# A nanobody against the helices of a stink bug neuropeptide

Let's begin with a tryptophan. It sits on a helix of our target, a neuropeptide from Pentatominae stink bugs, with hydrophobic neighbours close by and acidic residues on either side.

Here is the target: MFQGLSRKNMTFIERLELEFAQNYLKIHELIEKWQDTLERSRPSNLRFLDNLTTTLEYASTLLYGDLTDFKKMLDSYVAPPDGEQDVQLDALVSIWESIQPHVRVVEAAFQNIYKLL

And here is the starting nanobody: QVQLVQSGGGLVQAGGSLRLSCAASVRTFFIYKMGWYRQAPGKQRELVADIKSAGKTNYADSGKGRFTISRDNAKNTVYLQMNRLKPEDTAVYYCHALGFRRRGGEAWGQGTQVTVSS

The predicted pose of the binder on its target:
């Protein structure tokens, strides 16, 4: 039974966990850098970014929801019996791919803000 | 707009402990840097500790080693555990939140009195 479990499936789950952690940390680092910038800047100097930062707060909140839901699904993964299709892993991979454009949009928005400073 | 509601505090003898809590009414709690400040009579408000969205902490020297800040993102709550309290810790303690903007994204709690008797 245990030798019949595909170590390739466990390796894919570990890869998803690593990618999740890397993206999660990157987004938090961008958030923290912005908050540091806000604390060091005169309030009037940053008011022109209020519309952008409001939109970014909303987008970041939606992304956090997606990341949180993905993490719960990832943590609930159970490898299927030997010889069965790993439907749960297929779903996890598909969901993770659907999240990536949102990660890229949020990341790019932060980088664009930093270029304007 | 973020609303912050504090609980905890009170009177305690020197050497004692207190735990302060602060609940935030916001769905975006995870993006906020949360903090605790205090203001003693006749003094300016000063940082005690803060904690960033990913949990990285920063402590002022006055409470380092005795105070612990923590957050529970599922409960939208930040805590300050204060151990080995000294009379010098007597102050009004304020919860603070900072998001992506000062206007509409910065908030203060109502304050709670901590009194440490010798």
């Amino acid at each position: 039974m245990f030798q019949g479990l595909s170590r390739k499936n466990m390796t894919f789950i570990e890869r998803l966990e690593l990618e999740f952690a890397q993206n999660y940390l990157k987004i938090h680092e961008l958030i923290e850098k912005w908050q540091d910038t806000l604390e060091r800047s005169r309030p009037s100097n940053l008011r022109f970014l209020d519309n952008l930062t409001t939109t970014l707060e909303y987008a970041s909140t939606l992304l956090y929801g997606d990341l949180t839901d993905f993490k719960k699904m990832l943590d609930s993964y159970v490898a299927p019996p030997d010889g069965e299709q790993d439907v749960q892993l297929d779903a996890l991979v598909s969901i993770w791919e659907s999240i990536q454009p949102h990660v890229r949009v949020v990341e790019a928005a932060f980088q664009n803000i930093y270029k304007l400073l | 707009q973020v609303q912050l509601v504090q609980s905890g505090g009170g009177l305690v003898q020197a050497g004692g402990s207190l735990r302060l809590s602060c609940a935030a009414s916001v769905r975006t709690f995870f993006i906020y840097k949360m903090g605790w400040y205090r203001q003693a009579p006749g003094k300016q408000r000063e940082l005690v500790a803060d904690i960033k969205s990913a949990g990285k902490t920063n402590y002022a020297d006055s409470g380092k080693g005795r105070f612990t800040i923590s957050r529970d993102n599922a409960k939208n709550t930040v805590y300050l555990q204060m151990n080995r309290l000294k009379p010098e810790d007597t102050a009004v303690y304020y919860c603070h939140a900072l998001g992506f903007r000062r206007r509409g994204g910065e908030a203060w709690g109502q304050g709670t009195q901590v009194t440490v008797s010798s």

Everything you will see is computed: the structures are models, and each change in binding reflects how a prediction rates the interface, with nothing measured. Numbering is sequential along each chain, without an antibody scheme.

Our tryptophan is target W34, and the binder meets it with F100 in CDR3. CDR1 lies across target E57, T61 and Y64, while CDR2 faces target H28, E32 and D36. We compare each mutant with the parent, meaning the best design so far.

## Across the CDR loops

First come K52I and A54D in CDR2, with G99R in CDR3. The predicted effect is strongly negative. In the parent, K52 forms a salt bridge with target D36, A54 bonds to target E32 through its backbone, and G99 grazes target Q35 and L38. The mutant cannot be placed reliably. Losing a positive charge and adding a negative one beside acidic residues probably hurts, though the bulky new arginine could too.

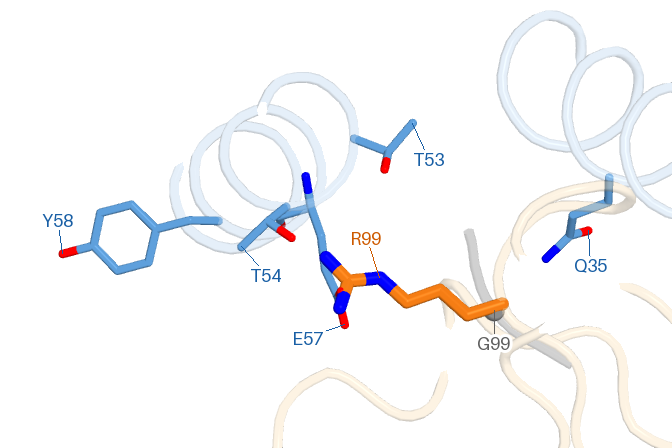
G99R laid onto the parent's pose near target Q35, T54 and E57; in close-ups, old side chains are gray, new ones orange and target residues blue. Here and below, any dashes link polar atoms that lie close in one sampled model; some don't hold up in repeat predictions, and the text doesn't count them.

With T28Q alone, in CDR1, computed binding goes down sharply. The threonine hydrogen-bonds to target E57 and rests against T61, whereas glutamine yields no dependable pose. Perhaps the longer side chain fits poorly there.

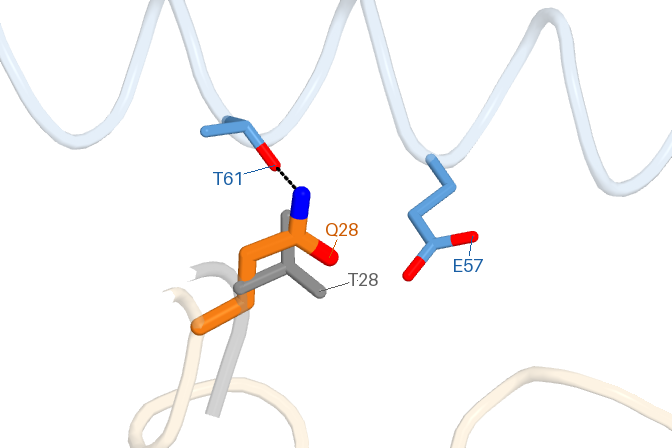
T28Q beside target E57 and T61.

Now take I31L, K56R and R102K, one in each loop. This mutant is predicted to bind better. Binder L31 keeps its contact with target E57 and its backbone bond to Q35, and also reaches the target's own I31. In CDR2, K56 had no lasting partner, but R56 forms salt bridges with target E32 and D36. Meanwhile, K102 gives up the arginine's contacts with target L38, E39 and P43, and binder T28 loses its hydrogen bond. We cannot divide the credit yet, and all three substitutions enter the new parent.

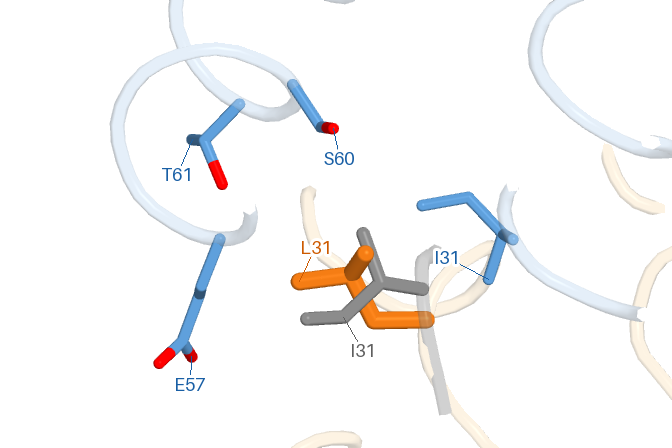
I31L among target I31, E57, S60 and T61.

## CDR1 and its neighbours

Y32W is expected to be a weaker binder. Tyrosine and tryptophan both only brush target Q35, so the contacts don't explain the loss.

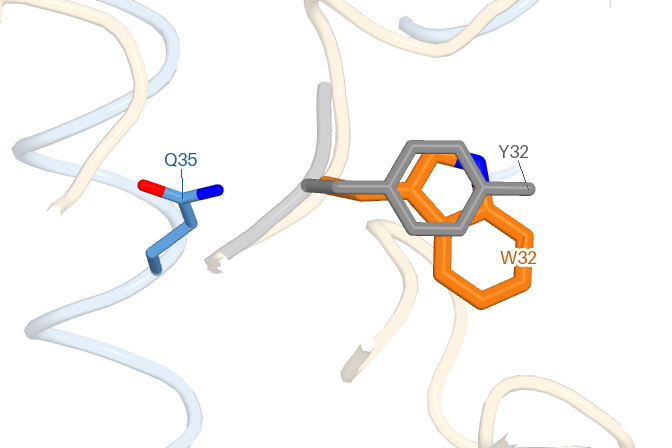
Y32W next to target Q35.

For F30W, the predicted effect is negative and large. The phenylalanine lies against target I31, S60, T61 and Y64, and with tryptophan the model finds no convincing arrangement. The double ring may be too big for this space.

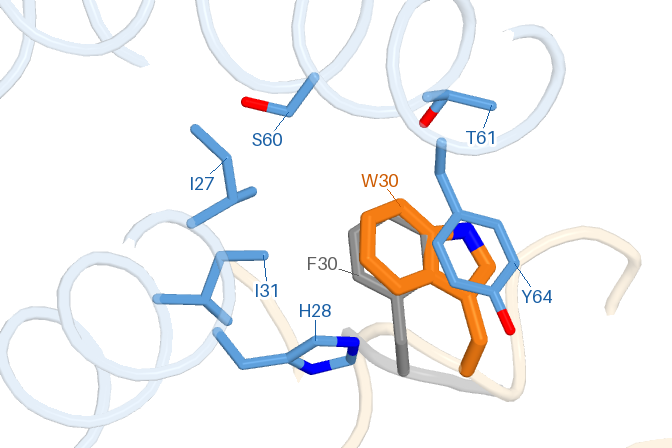
F30W with target I27, H28, I31, S60, T61 and Y64.

Next we combine K52R and S53K in CDR2 with R101L in CDR3, and computed binding goes far down. In the parent, K52 pairs with target D36 and E39, S53 hydrogen-bonds to target Q35, and R101 pairs with target E57. No reliable pose remains. Leucine cannot make that last salt bridge, and lysine may crowd the serine's place, but we cannot separate these effects.

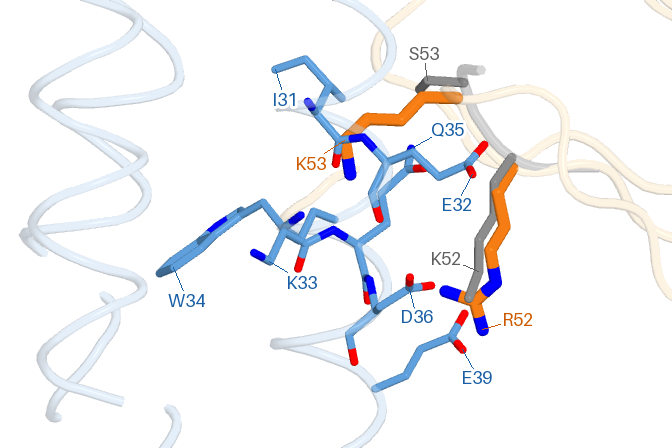
S53K and K52R laid onto the parent's pose near target E32, Q35, D36 and E39.

What about F30G? Predicted binding is about the same, and we keep the parent. Glycine loses the ring's packing and just skims target H28 and Y64, while binder T28 picks up target T61 and binder L31 picks up Y64. Those neighbours may compensate. Position 30 seems to tolerate losing bulk more readily than gaining it.

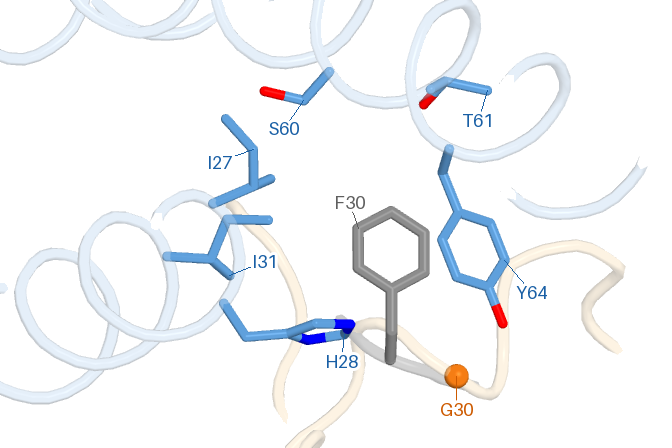
F30G with target H28, I31, S60, T61 and Y64.

The mutant with F30Y, L31F and S53A is predicted to bind much worse. Binder Y30 retains only target Y64, while F31 takes over the surface around target S60 and T61. A53 loses the serine's hydrogen bonds to target Q35, and R56 loses its backbone bond to target E32. The rings may be competing for space as CDR2 loosens.

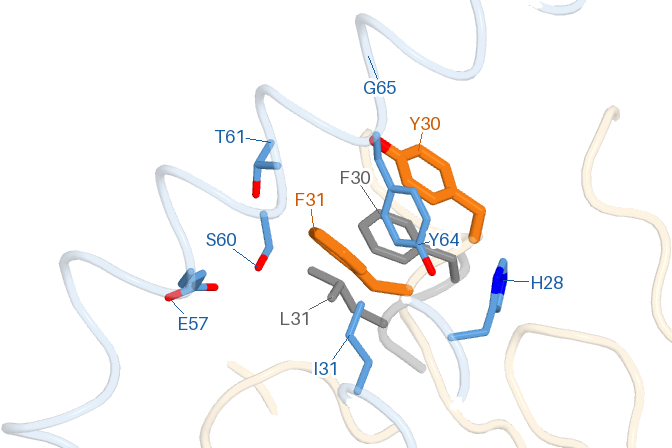
L31F and F30Y near target I31, S60, T61 and Y64.

## The hydrophobic patch at W34

With F100L in CDR3, computed binding goes up. The phenylalanine touches target I31, W34, T53, L56, E57 and F110. Leucine keeps I31, W34 and T53, releases the others and adds L38. Elsewhere, binder F30 gains target H28, and binder S53 gains E32. My inference is that a smaller, still hydrophobic side chain lets the loops settle more closely. This becomes the parent.

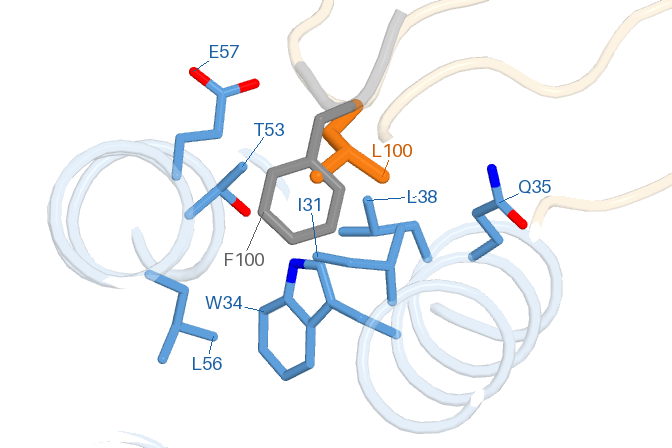
F100L among target I31, W34, L38, T53 and L56.

Combining T28N and A54V with the reversal L100F gives a strongly negative predicted effect. F100 recovers its old contacts, and N28 leans more firmly on target T61. But where alanine fits against target H28, E29 and E32, valine keeps only H28, and binder F30 loses part of its packing. The drop exceeds what leucine gained, so the other substitutions probably contribute.

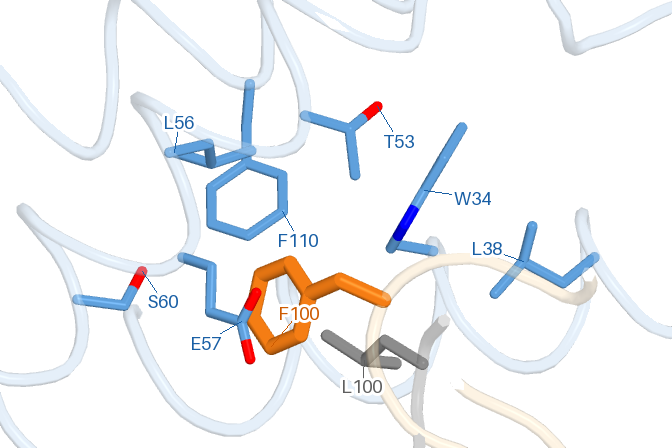
L100F near target W34, L38, L56 and F110.

## The acidic patch at E32 and D36

Now consider R27Q in CDR1, with A54Q and R56F in CDR2. We expect a far weaker binder. The pose shifts, position 27 loses its faint touch on target Y64, and Q54 retains only target H28. F56 merely grazes target E32, with no charge to sustain the arginine's salt bridges. That makes it a plausible cause, though it is not isolated here.

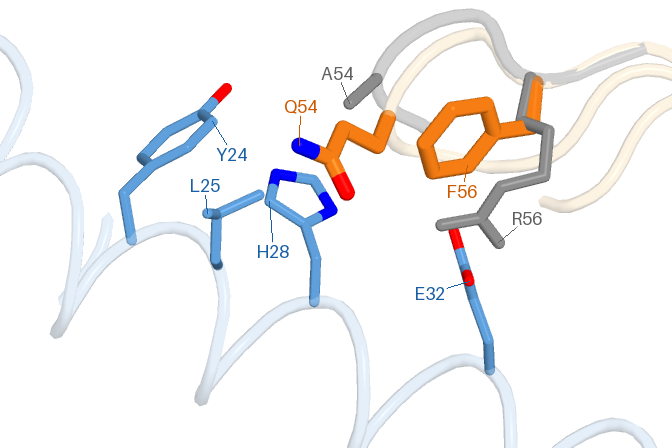
A54Q and R56F, with the old binder laid onto the new pose, near target Y24, H28 and E32.

R56K on its own is predicted to bind much worse. Lysine keeps the positive charge, yet hardly reaches target E32, and the salt bridges to E32 and D36 disappear. Arginine's longer reach and broad guanidinium group probably let it span both carboxylates. This suggests that K56R mattered in the earlier triple mutant.

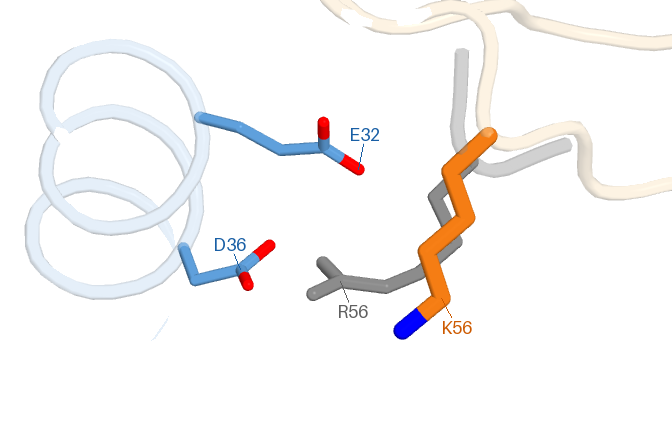
R56K facing target E32 and D36.

With Y32F, R56Q and L100V together, computed binding goes down steeply. The pose moves, and neutral Q56 finds no lasting partner. V100 stays against target I31 and W34 but trades L38 and T53 for L56, while F32 still only brushes target Q35. Losing the arginine could be enough, so we learn little about the other two.

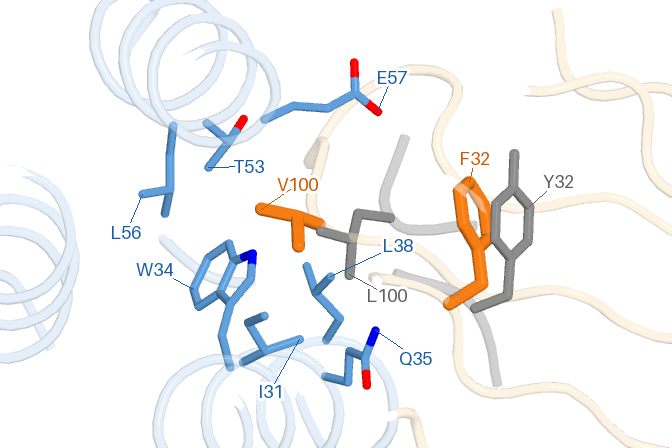
L100V and Y32F near target I31, W34, Q35 and L38.

## Around Q35 and E57

For L31Y in CDR1, the predicted effect is heavily negative. Tyrosine keeps the leucine's contacts and adds hydrogen bonds to target E57, S60 and T61. Next door, however, binder F30 loses target H28, S60 and T61. Since F30G was tolerated, that may not be the whole story, and the ring could be disturbing the loop's fit. Notice that extra hydrogen bonds need not improve a prediction.

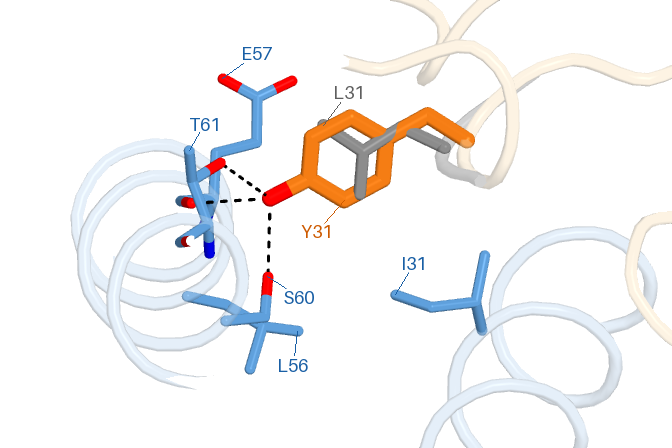
L31Y among target I31, E57, S60 and T61.

S53Y and G55N in CDR2, joined by R101Y in CDR3, make what is expected to be a much weaker binder. In the parent, S53 bonds to target Q35, the G55 backbone bonds to target E32, and R101 pairs with target E57. The mutant has no trustworthy pose. Crowding in CDR2 and the missing charge are both plausible reasons.

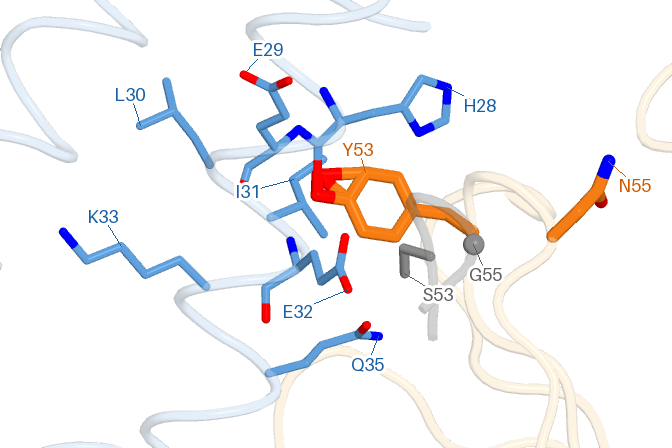
S53Y and G55N near target H28, I31, E32 and Q35.

The mutant carrying L31P, A54K and L100K is predicted to bind far worse. The model cannot position it with confidence, but the chemistry suggests why. Proline lacks a backbone NH and may disrupt L31's bond to target Q35. Lysine is long for the alanine's spot beside target H28, and at position 100 it puts a charge into the hydrophobic patch.

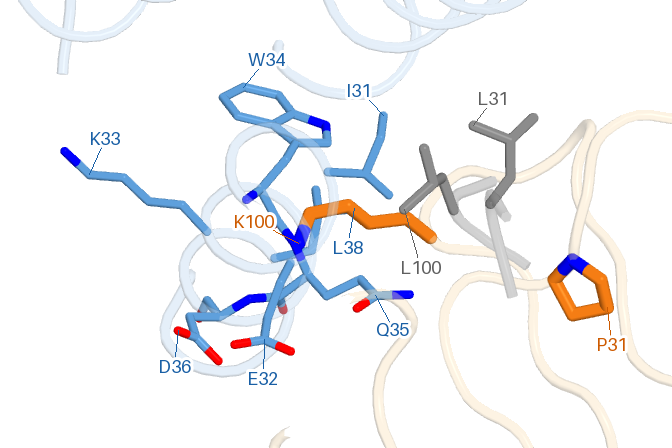
L100K and L31P laid onto the parent's pose near target I31, W34, Q35 and L38.

## What this target wants

The best design carries I31L, K56R, F100L and R102K. Its modelled interface is confident, and it is predicted to bind far better than the start.

Here is its sequence: QVQLVQSGGGLVQAGGSLRLSCAASVRTFFLYKMGWYRQAPGKQRELVADIKSAGRTNYADSGKGRFTISRDNAKNTVYLQMNRLKPEDTAVYYCHALGLRKRGGEAWGQGTQVTVSS

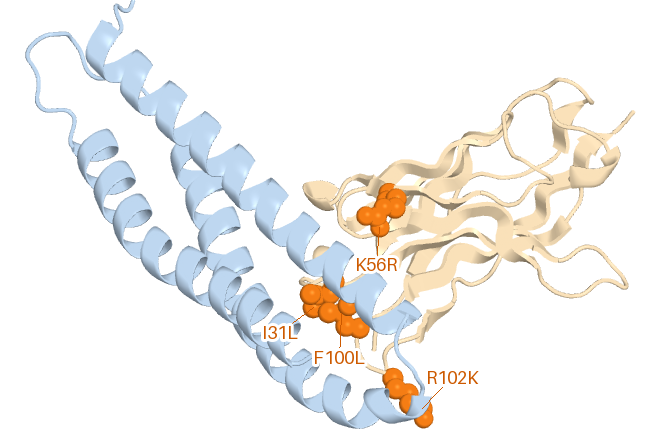
The final complex, with the target pale blue, the binder pale orange and side chains that differ from the start as orange spheres.

The predictions favor a hydrophobic centre flanked by positive charges. At binder position 100, leucine suits target I31, W34 and L38 better than phenylalanine does. At position 56, they favor arginine for target E32 and D36, and even lysine falls well short.

The modelled interface also uses binder K33 and K52 against target E39, K52 against D36, and R101 against E57. Small residues at binder positions 53 to 55 sit close to target E32 and Q35. None of these is tested alone, so the case for keeping them is less direct.

In CDR1, the predictions favor an aliphatic residue at position 31, with its backbone bonded to target Q35, while position 30 accepts phenylalanine or glycine. Added bulk is the thing to avoid in this loop: glutamine at 28, tryptophan at 30 or 32, and tyrosine at 31 each lower computed binding.